The target is the chromosome partition protein Smc.

Target sequence: MKKIINSVNEKLESLILKYKDSIDEANNKIVGELNAQHKRLQNIQNKIQELSIDYRNLEQAILKDKNEAIVPSLKDLKRSCSEKLKLSEEIKKDILFIIENLHKEIRSNNKEFRLFKEKIQTIQNSITDLCKN

Starting minibinder sequence: MSLVERLAEAVENGAPEEEVERLLEEAEKRSPLEYILGVIAAIEGYLAGDDPRKAVRFLKRQLKRVESHPKKARILRMLLDVLQSSPTSLFRRR

Predicted structure:
Amino acid sequence: MKKIINSVNEKLESLILKYKDSIDEANNKIVGELNAQHKRLQNIQNKIQELSIDYRNLEQAILKDKNEAIVPSLKDLKRSCSEKLKLSEEIKKDILFIIENLHKEIRSNNKEFRLFKEKIQTIQNSITDLCKN
Amino acid sequence: MSLVERLAEAVENGAPEEEVERLLEEAEKRSPLEYILGVIAAIEGYLAGDDPRKAVRFLKRQLKRVESHPKKARILRMLLDVLQSSPTSLFRRR
Repeated sequence: MKKIINSVNEKLESLILKYKDSIDEANNKIVGELNAQHKRLQNIQNKIQELSIDYRNLEQAILKDKNEAIVPSLKDLKRSCSEKLKLSEEIKKDILFIIENLHKEIRSNNKEFRLFKEKIQTIQNSITDLCKN
Repeated sequence: MSLVERLAEAVENGAPEEEVERLLEEAEKRSPLEYILGVIAAIEGYLAGDDPRKAVRFLKRQLKRVESHPKKARILRMLLDVLQSSPTSLFRRR
């Protein structure tokens, strides 16, 4: 009686461990992707900072040399810089969205494991109750 | 070799469903707990074979056989819920 209950519970615990290993493997892959996305985020943030400085410098050059022959060329460069800034901000937004979804996926995976474990524990209790009168 | 070990080996070796059923009938004669242990061992064997559909079909068949037995049926329904609500990645080979 007790030996058989222990054997049943050992098999159910083995199932929990197997499922946990599968969840951990999935989460480790997501962590690897998170690291890659954080690298991309740092790179695009640096690019935005550089472009912002370039934009401000072009603004100052246009204001300082208002009557110079080079002002139309400076305005073209300023417009090009503004377009690159807009594009870079869109890329940053996309990266942040990906990061948010990766975190949601980890939380979802952890919730699935908790629910699985709770269901197995309920089964273990029901098996114990099978032996009681 | 225990009845449970014979059953797990039989499933892993691709034994016909008739032989699995015969071993489970033998386990049931010994006790309701040995029947449940046998069912779990068979499910474990089908999952090791990367065939979760066979595990679900097997469990549905066992539910039909024990439907008049409330305690066994309840346990088997909970096992079925676990198998059907779990992601397929649980049952994949590594």

Every structure and binding outcome here comes from a computed prediction of the interface, not from a measurement.

## Design 1

What happens when the binder takes A41P in helix 3, with R74K and M78F in helix 5?

Result: Predicted binding is greatly reduced. No reliable complex emerges, so the new contacts are unknown. Originally, M78 rests against target T122 and I123, while A41 and R74 only graze the target. Proline disrupts helices, making A41P a plausible but unproven cause. The starting sequence remains the working design.

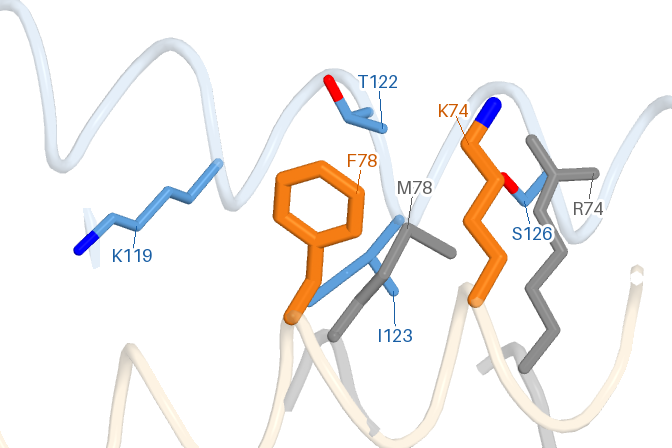
Binder edits M78F and R74K near target K119, T122, I123 and S126, with old side chains gray, new ones orange and target residues blue. Dashes in these pictures mark polar contacts in a single prediction; the discussion ignores those that don't recur across predictions.

## Design 2

Do I40V in helix 3 and K71R in helix 5 help or hurt?

Result: The pair is expected to hurt and is dropped. V40 still meets target K11 and L12, while R71 keeps target L130 and adds hydrogen bonds to the backbone of D129 and L130. Valine is one carbon smaller than isoleucine, so looser packing may outweigh the new bonds.

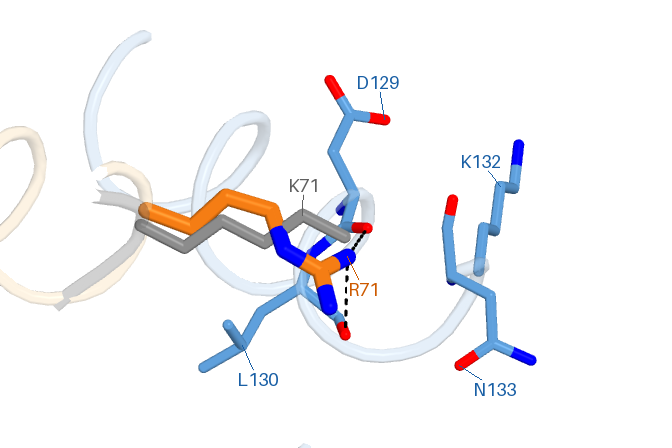
K71R beside target D129, L130, K132 and N133.

## Design 3

How does the binder fare with L33S and L37Y in helix 3, plus the loop edit L90P?

Result: Predicted binding is essentially unchanged. The small S33 keeps target I4 and C131 but gives up M1 and I5, and P90 loses target Y19 and F116. Y37 adds target I4, and new contacts form elsewhere with target M1 and L130, perhaps compensating. The edits are not kept.

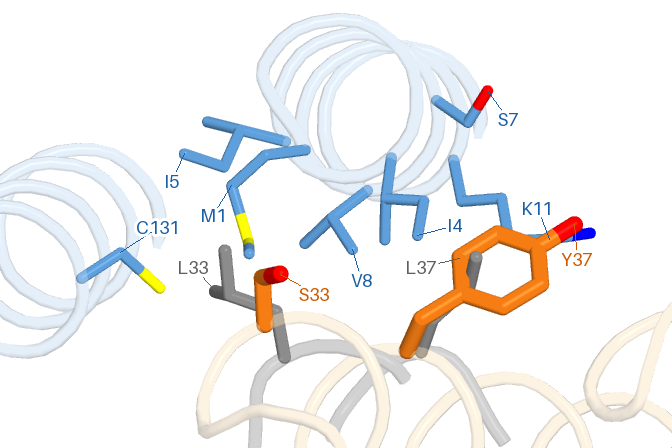
L33S and L37Y among target M1, I4, I5, V8, K11 and C131.

## Design 4

What follows from shortening two acidic side chains in helix 3 with E34D and E44D?

Result: Predicted binding is reduced. D44 preserves the salt bridge to target K11, but D34 only brushes target I4, where E34 had packed. Aspartate retains the charge with less reach, which may explain the loss. Neither edit stays.

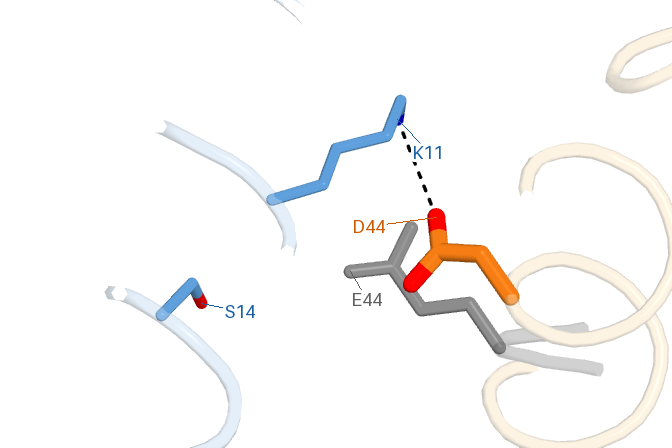
E44D with target K11 and S14.

## Design 5

What is the effect of V4F in helix 1 together with E44A in helix 3?

Result: These edits are expected to hurt. F4 gains contact with target I4 and V8, whereas A44 still touches target K11 but cannot form the salt bridge. Losing that charge pair without adding packing at position 44 is one possible cause. The working design stands.

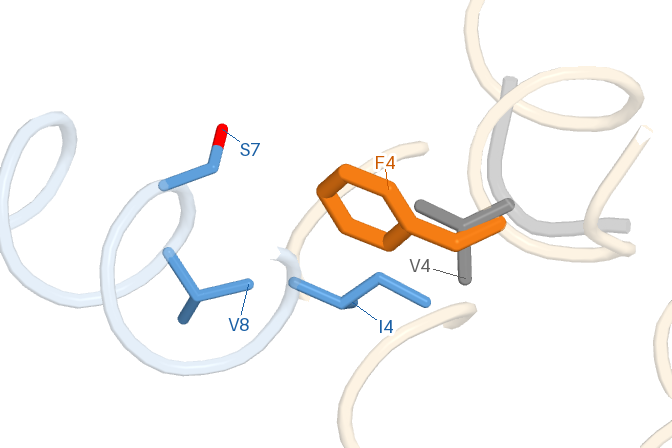
V4F near target I4, S7 and V8, with the old binder overlaid on the new pose.

## Design 6

Where do P32A in helix 3 and K71Y in helix 5 lead?

Result: Predicted binding is reduced, and both are discarded. P32 and K71 each lie against target L130; afterward Y71 does, but A32 has no stable partner. Other binder residues lose contacts with target M1, S126 and I127, apparently costing more than E44 gains at target S14 and K18.

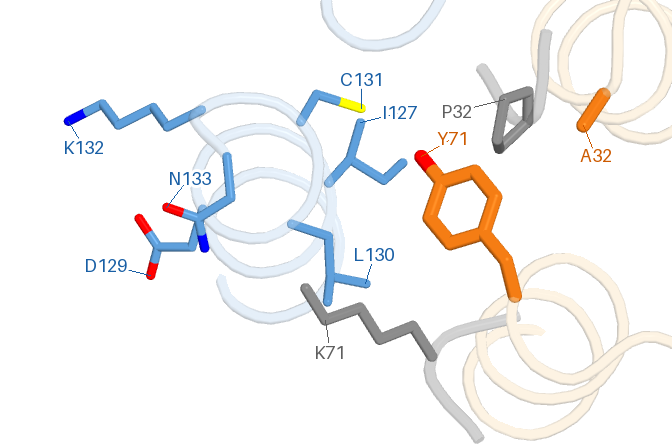
K71Y and P32A around target I127, D129, L130 and C131.

## Design 7

How do L37F in helix 3, D81E in helix 5 and the terminal R94Q affect the binder?

Result: Together they are expected to hurt. F37 meets the same target S7, V8 and K11, E81 keeps the salt bridge to target K119, and position 94 stays off the interface. Binder I40 loses target K11, but the contacts offer no clear explanation. The edits are set aside.

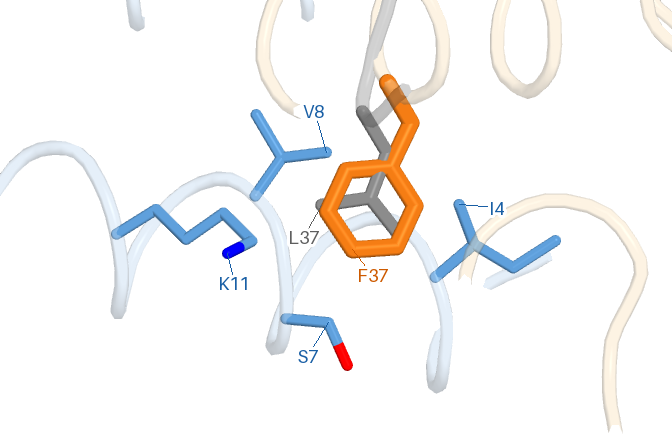
L37F facing target I4, S7, V8 and K11.

## Design 8

What comes of A73K and M78L, both in helix 5?

Result: Predicted binding stays about the same. Position 73 has no lasting target contact in either form, and L78 takes over methionine's place against target T122 and I123, as suits a similarly sized hydrophobic residue. Neither edit is adopted.

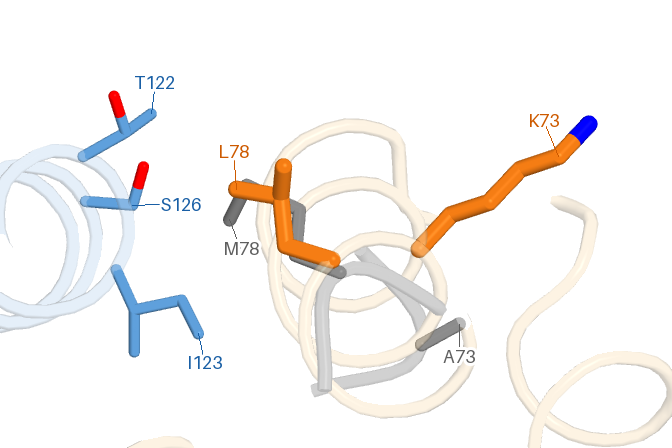
M78L and A73K with target T122, I123 and S126.

## Design 9

What if L33F in helix 3 accompanies M78Q and V82T in helix 5?

Result: The combination is expected to make little difference. F33 adds target I127 and L130, Q78 trades target T122 for a hydrogen bond to S126, and T82 loses target I120 while keeping F116 and K119. Gains and losses may cancel, and the starting sequence is still the working design.

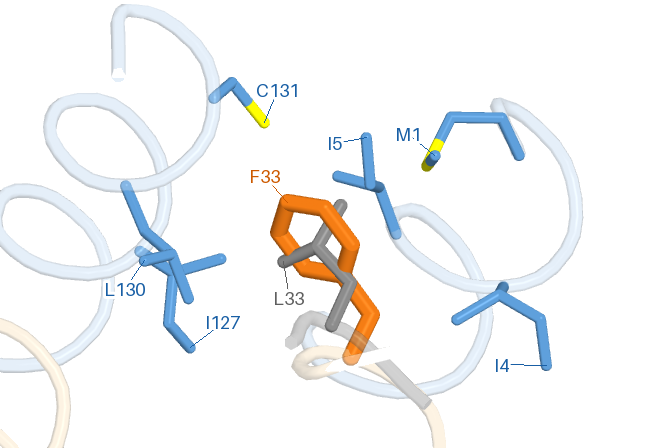
L33F among target M1, I4, I5, I127, L130 and C131.

## Design 10

Do E44Y in helix 3, V82A in helix 5 and the loop edit L90V help or hurt?

Result: Predicted binding is greatly improved. Y44 replaces the salt bridge to target K11 with packing along K11, S14 and L15, plus a hydrogen bond to S14. Tyrosine plausibly suits this mixed surface because its ring covers nonpolar atoms while its hydroxyl can pair with a polar group.

A82 keeps target F116 and K119 but loses I120, and V90 keeps target Y19 while exchanging F116 for S22. No single edit can take the credit here. All three enter the working design.

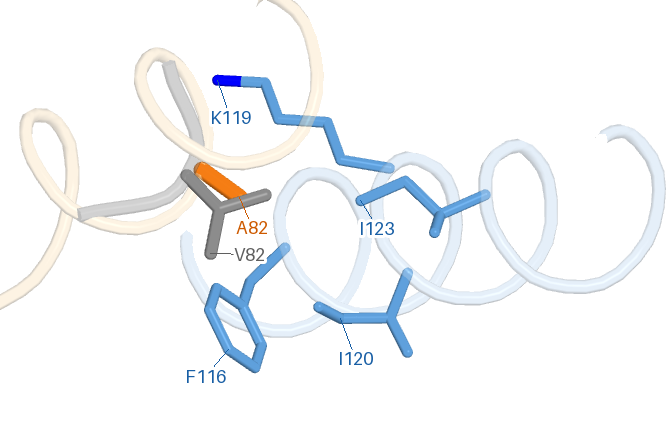
V82A beside target F116, K119, I120 and I123.

## Design 11

How does this working design respond to R74L, I75T and D81E, all in helix 5?

Result: Predicted binding is sharply reduced. L74 loses arginine's hydrogen bond to target S126, although T75 forms one in place of isoleucine's packing. Target K119 loses both its salt bridge to position 81 and its hydrogen bond to binder S85. This thinner polar network may contribute, as may the loss of hydrophobic bulk at 75. None is retained.

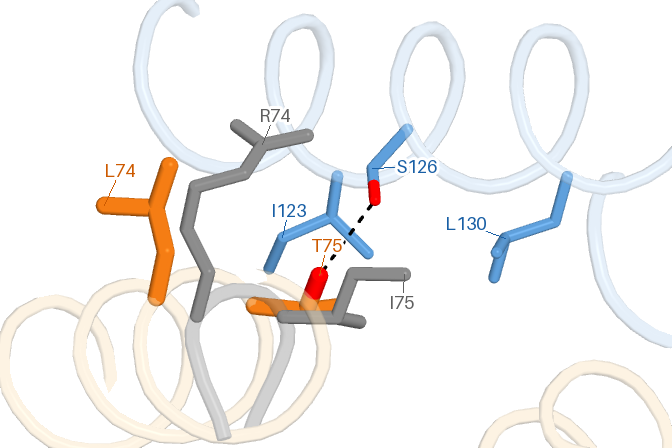
I75T and R74L near target I123, S126 and L130.

## Design 12

What do Y44A in helix 3 and the loop edit V90P do?

Result: They are expected to hurt. A44 touches only target K11, giving up S14 and L15, while P90 retains target Y19 and S22. This supports a role for the tyrosine, though proline may also matter, since nearby binder S86 and P87 lose contacts. Y44 and V90 stay.

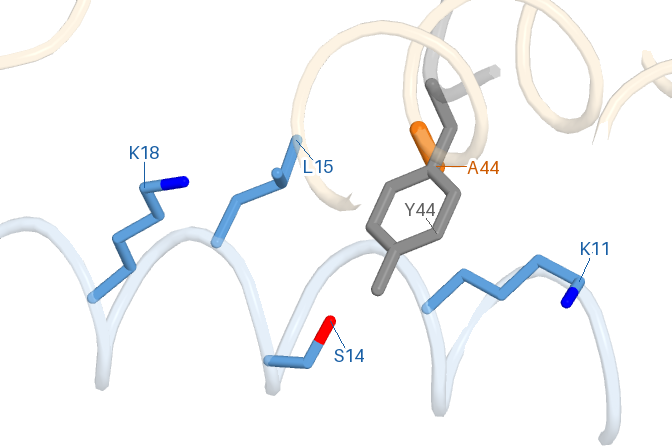
Y44A facing target K11, S14, L15 and K18.

## Design 13

What happens with M78T in helix 5 and S86V in the following loop?

Result: Predicted binding is improved. T78 keeps target I123 and exchanges T122 for K119. V86 meets target Y19 and F116 as serine did, but its nonpolar side chain may suit those rings better. Binder I75 also gains target L130. The gain comes even though binder D81 and S85 lose their polar bonds to target K119, suggesting that those bonds are dispensable. Both edits join the working design.

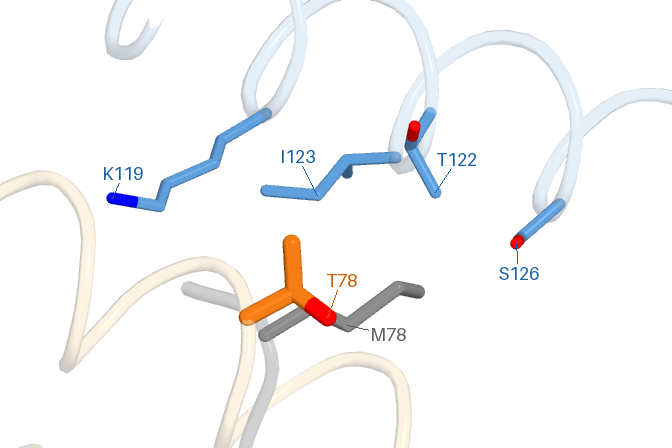
M78T beside target K119, T122, I123 and S126.

## Design 14

How does the binder fare with I36A in helix 3, L83F in helix 5 and the loop edit F91A?

Result: This set is expected to hurt badly and is rejected. The binder cannot be placed reliably. Beforehand, I36 contacts target L130, F91 contacts target L15 and F116, and L83 has no regular target partner. The alanines may strip away hydrophobic support, while F83 could crowd the binder's fold.

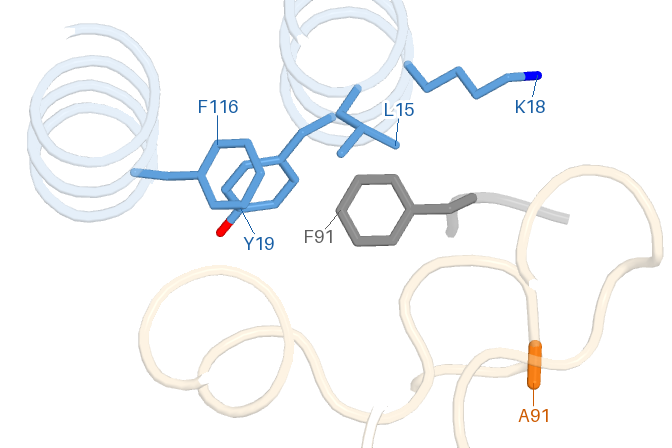
F91A near target L15, K18, Y19 and F116, with the variant overlaid on the earlier design's pose.

## Design 15

What is the effect of I40F in helix 3, I75W in helix 5 and R93E in the tail?

Result: Predicted binding is greatly reduced, with no trustworthy model of the complex. In the working design, which stands, I40 sits against target V8 and L12, and I75 against target S126 and L130. Large rings may not fit there. R93 only skims target K18, though its charge reversal could contribute.

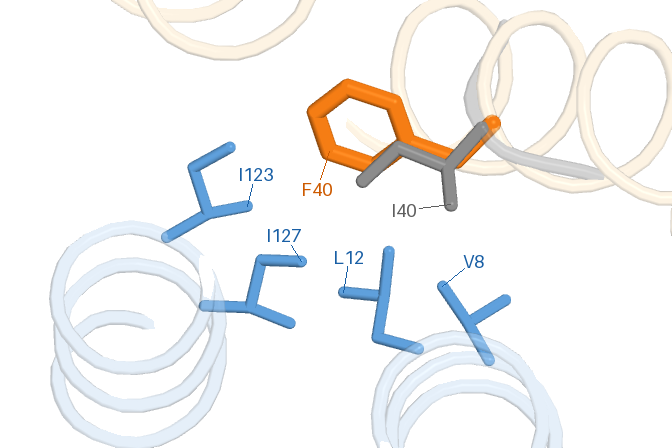
I40F among target V8, L12, I123 and I127.

## Design 16

Where do the neighboring helix 3 edits I36K and L37V lead?

Result: They are expected to hurt severely. The new arrangement is too uncertain to read, but I36 previously covers target L130, and L37 reaches target I5, V8 and I127. Lysine brings a charge to this hydrophobic patch and valine shortens the reach, either of which could spoil the fit. Both are dropped.

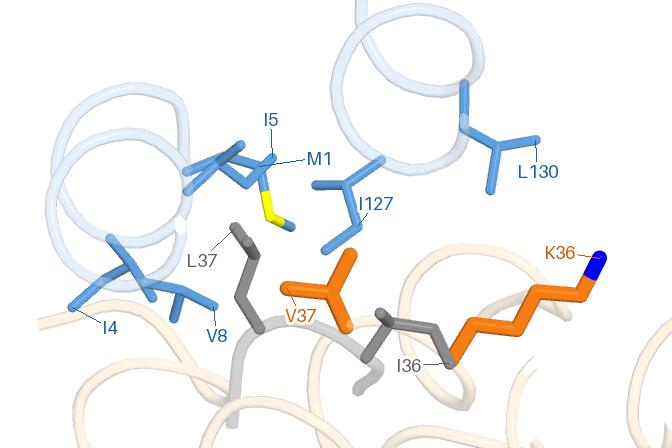
L37V and I36K near target I5, V8, I127 and L130.

## Design 17

Do E5R in helix 1 and L33M in helix 3 help or hurt?

Result: Predicted binding is reduced. R5 loses glutamate's contact with target I4, while M33 keeps target M1, L130 and C131. Binder I36 and D81 also part from target L130 and K119, respectively, so several small packing losses may add up. The working design is unaltered.

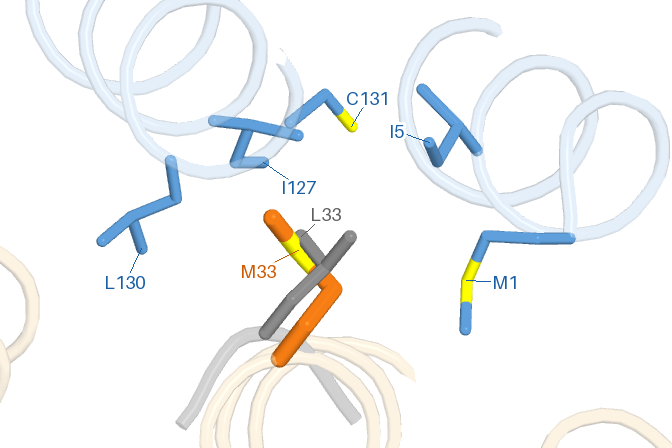
L33M among target M1, I5, I127, L130 and C131.

## Design 18

What comes of I36V and A41F in helix 3, with L83I in helix 5?

Result: Predicted binding is roughly unchanged. V36 holds on to target L130, F41 settles against target V8 and K11, and I83 just grazes target F116, while binder S2 loses target I4. There seems to be room for a ring at 41, but the set brings no clear benefit and is not kept.

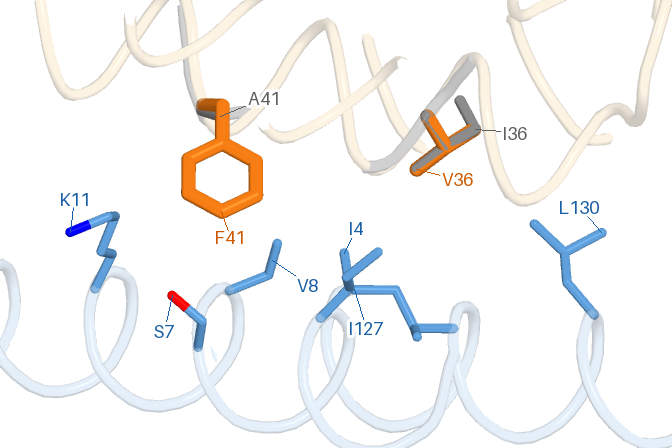
A41F and I36V with target V8, K11, I127 and L130.

## The final design

The best design carries E44Y, V82A and L90V from design 10, plus M78T and S86V from design 13. Its predicted binding is greatly improved over the start, and its interface is modelled with confidence.

Final sequence: MSLVERLAEAVENGAPEEEVERLLEEAEKRSPLEYILGVIAAIYGYLAGDDPRKAVRFLKRQLKRVESHPKKARILRTLLDALQSVPTSVFRRR

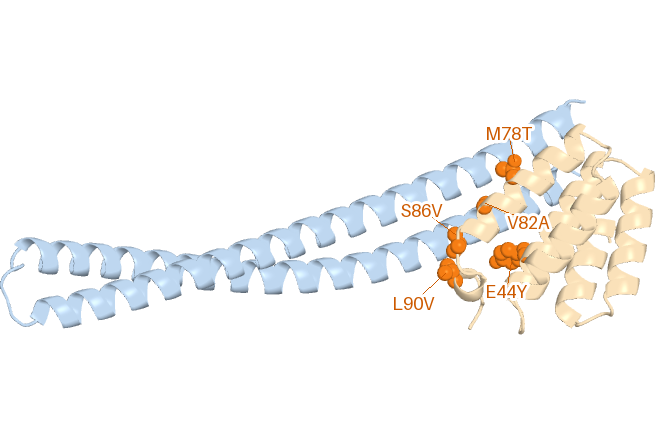
The whole final complex, with the target pale blue, the binder pale orange and side chains that differ from the start as orange spheres.

## What this target wants

The predictions favor a largely hydrophobic face on binder helix 3. L33 and I36 cover the area around target L130, L37 and I40 meet target I5, V8, L12 and I127, and L47 touches target L15. At position 44, the favored designs have tyrosine, which packs along target K11 and L15 and hydrogen bonds to S14.

On helix 5, they favor aliphatic I75 and L79 with compact T78 and A82, lining the target from F116 to L130. In the following loop, nonpolar V86, V90 and F91 gather around target L15, Y19 and F116.

The predictions argue against proline within helix 3, alanine or lysine at 36, large rings at 40 and 75, and alanine at 44 or 91. Each was tried alongside other edits, so these cautions are inferences. Overall, well-fitted packing appears to count for more on this target than added salt bridges.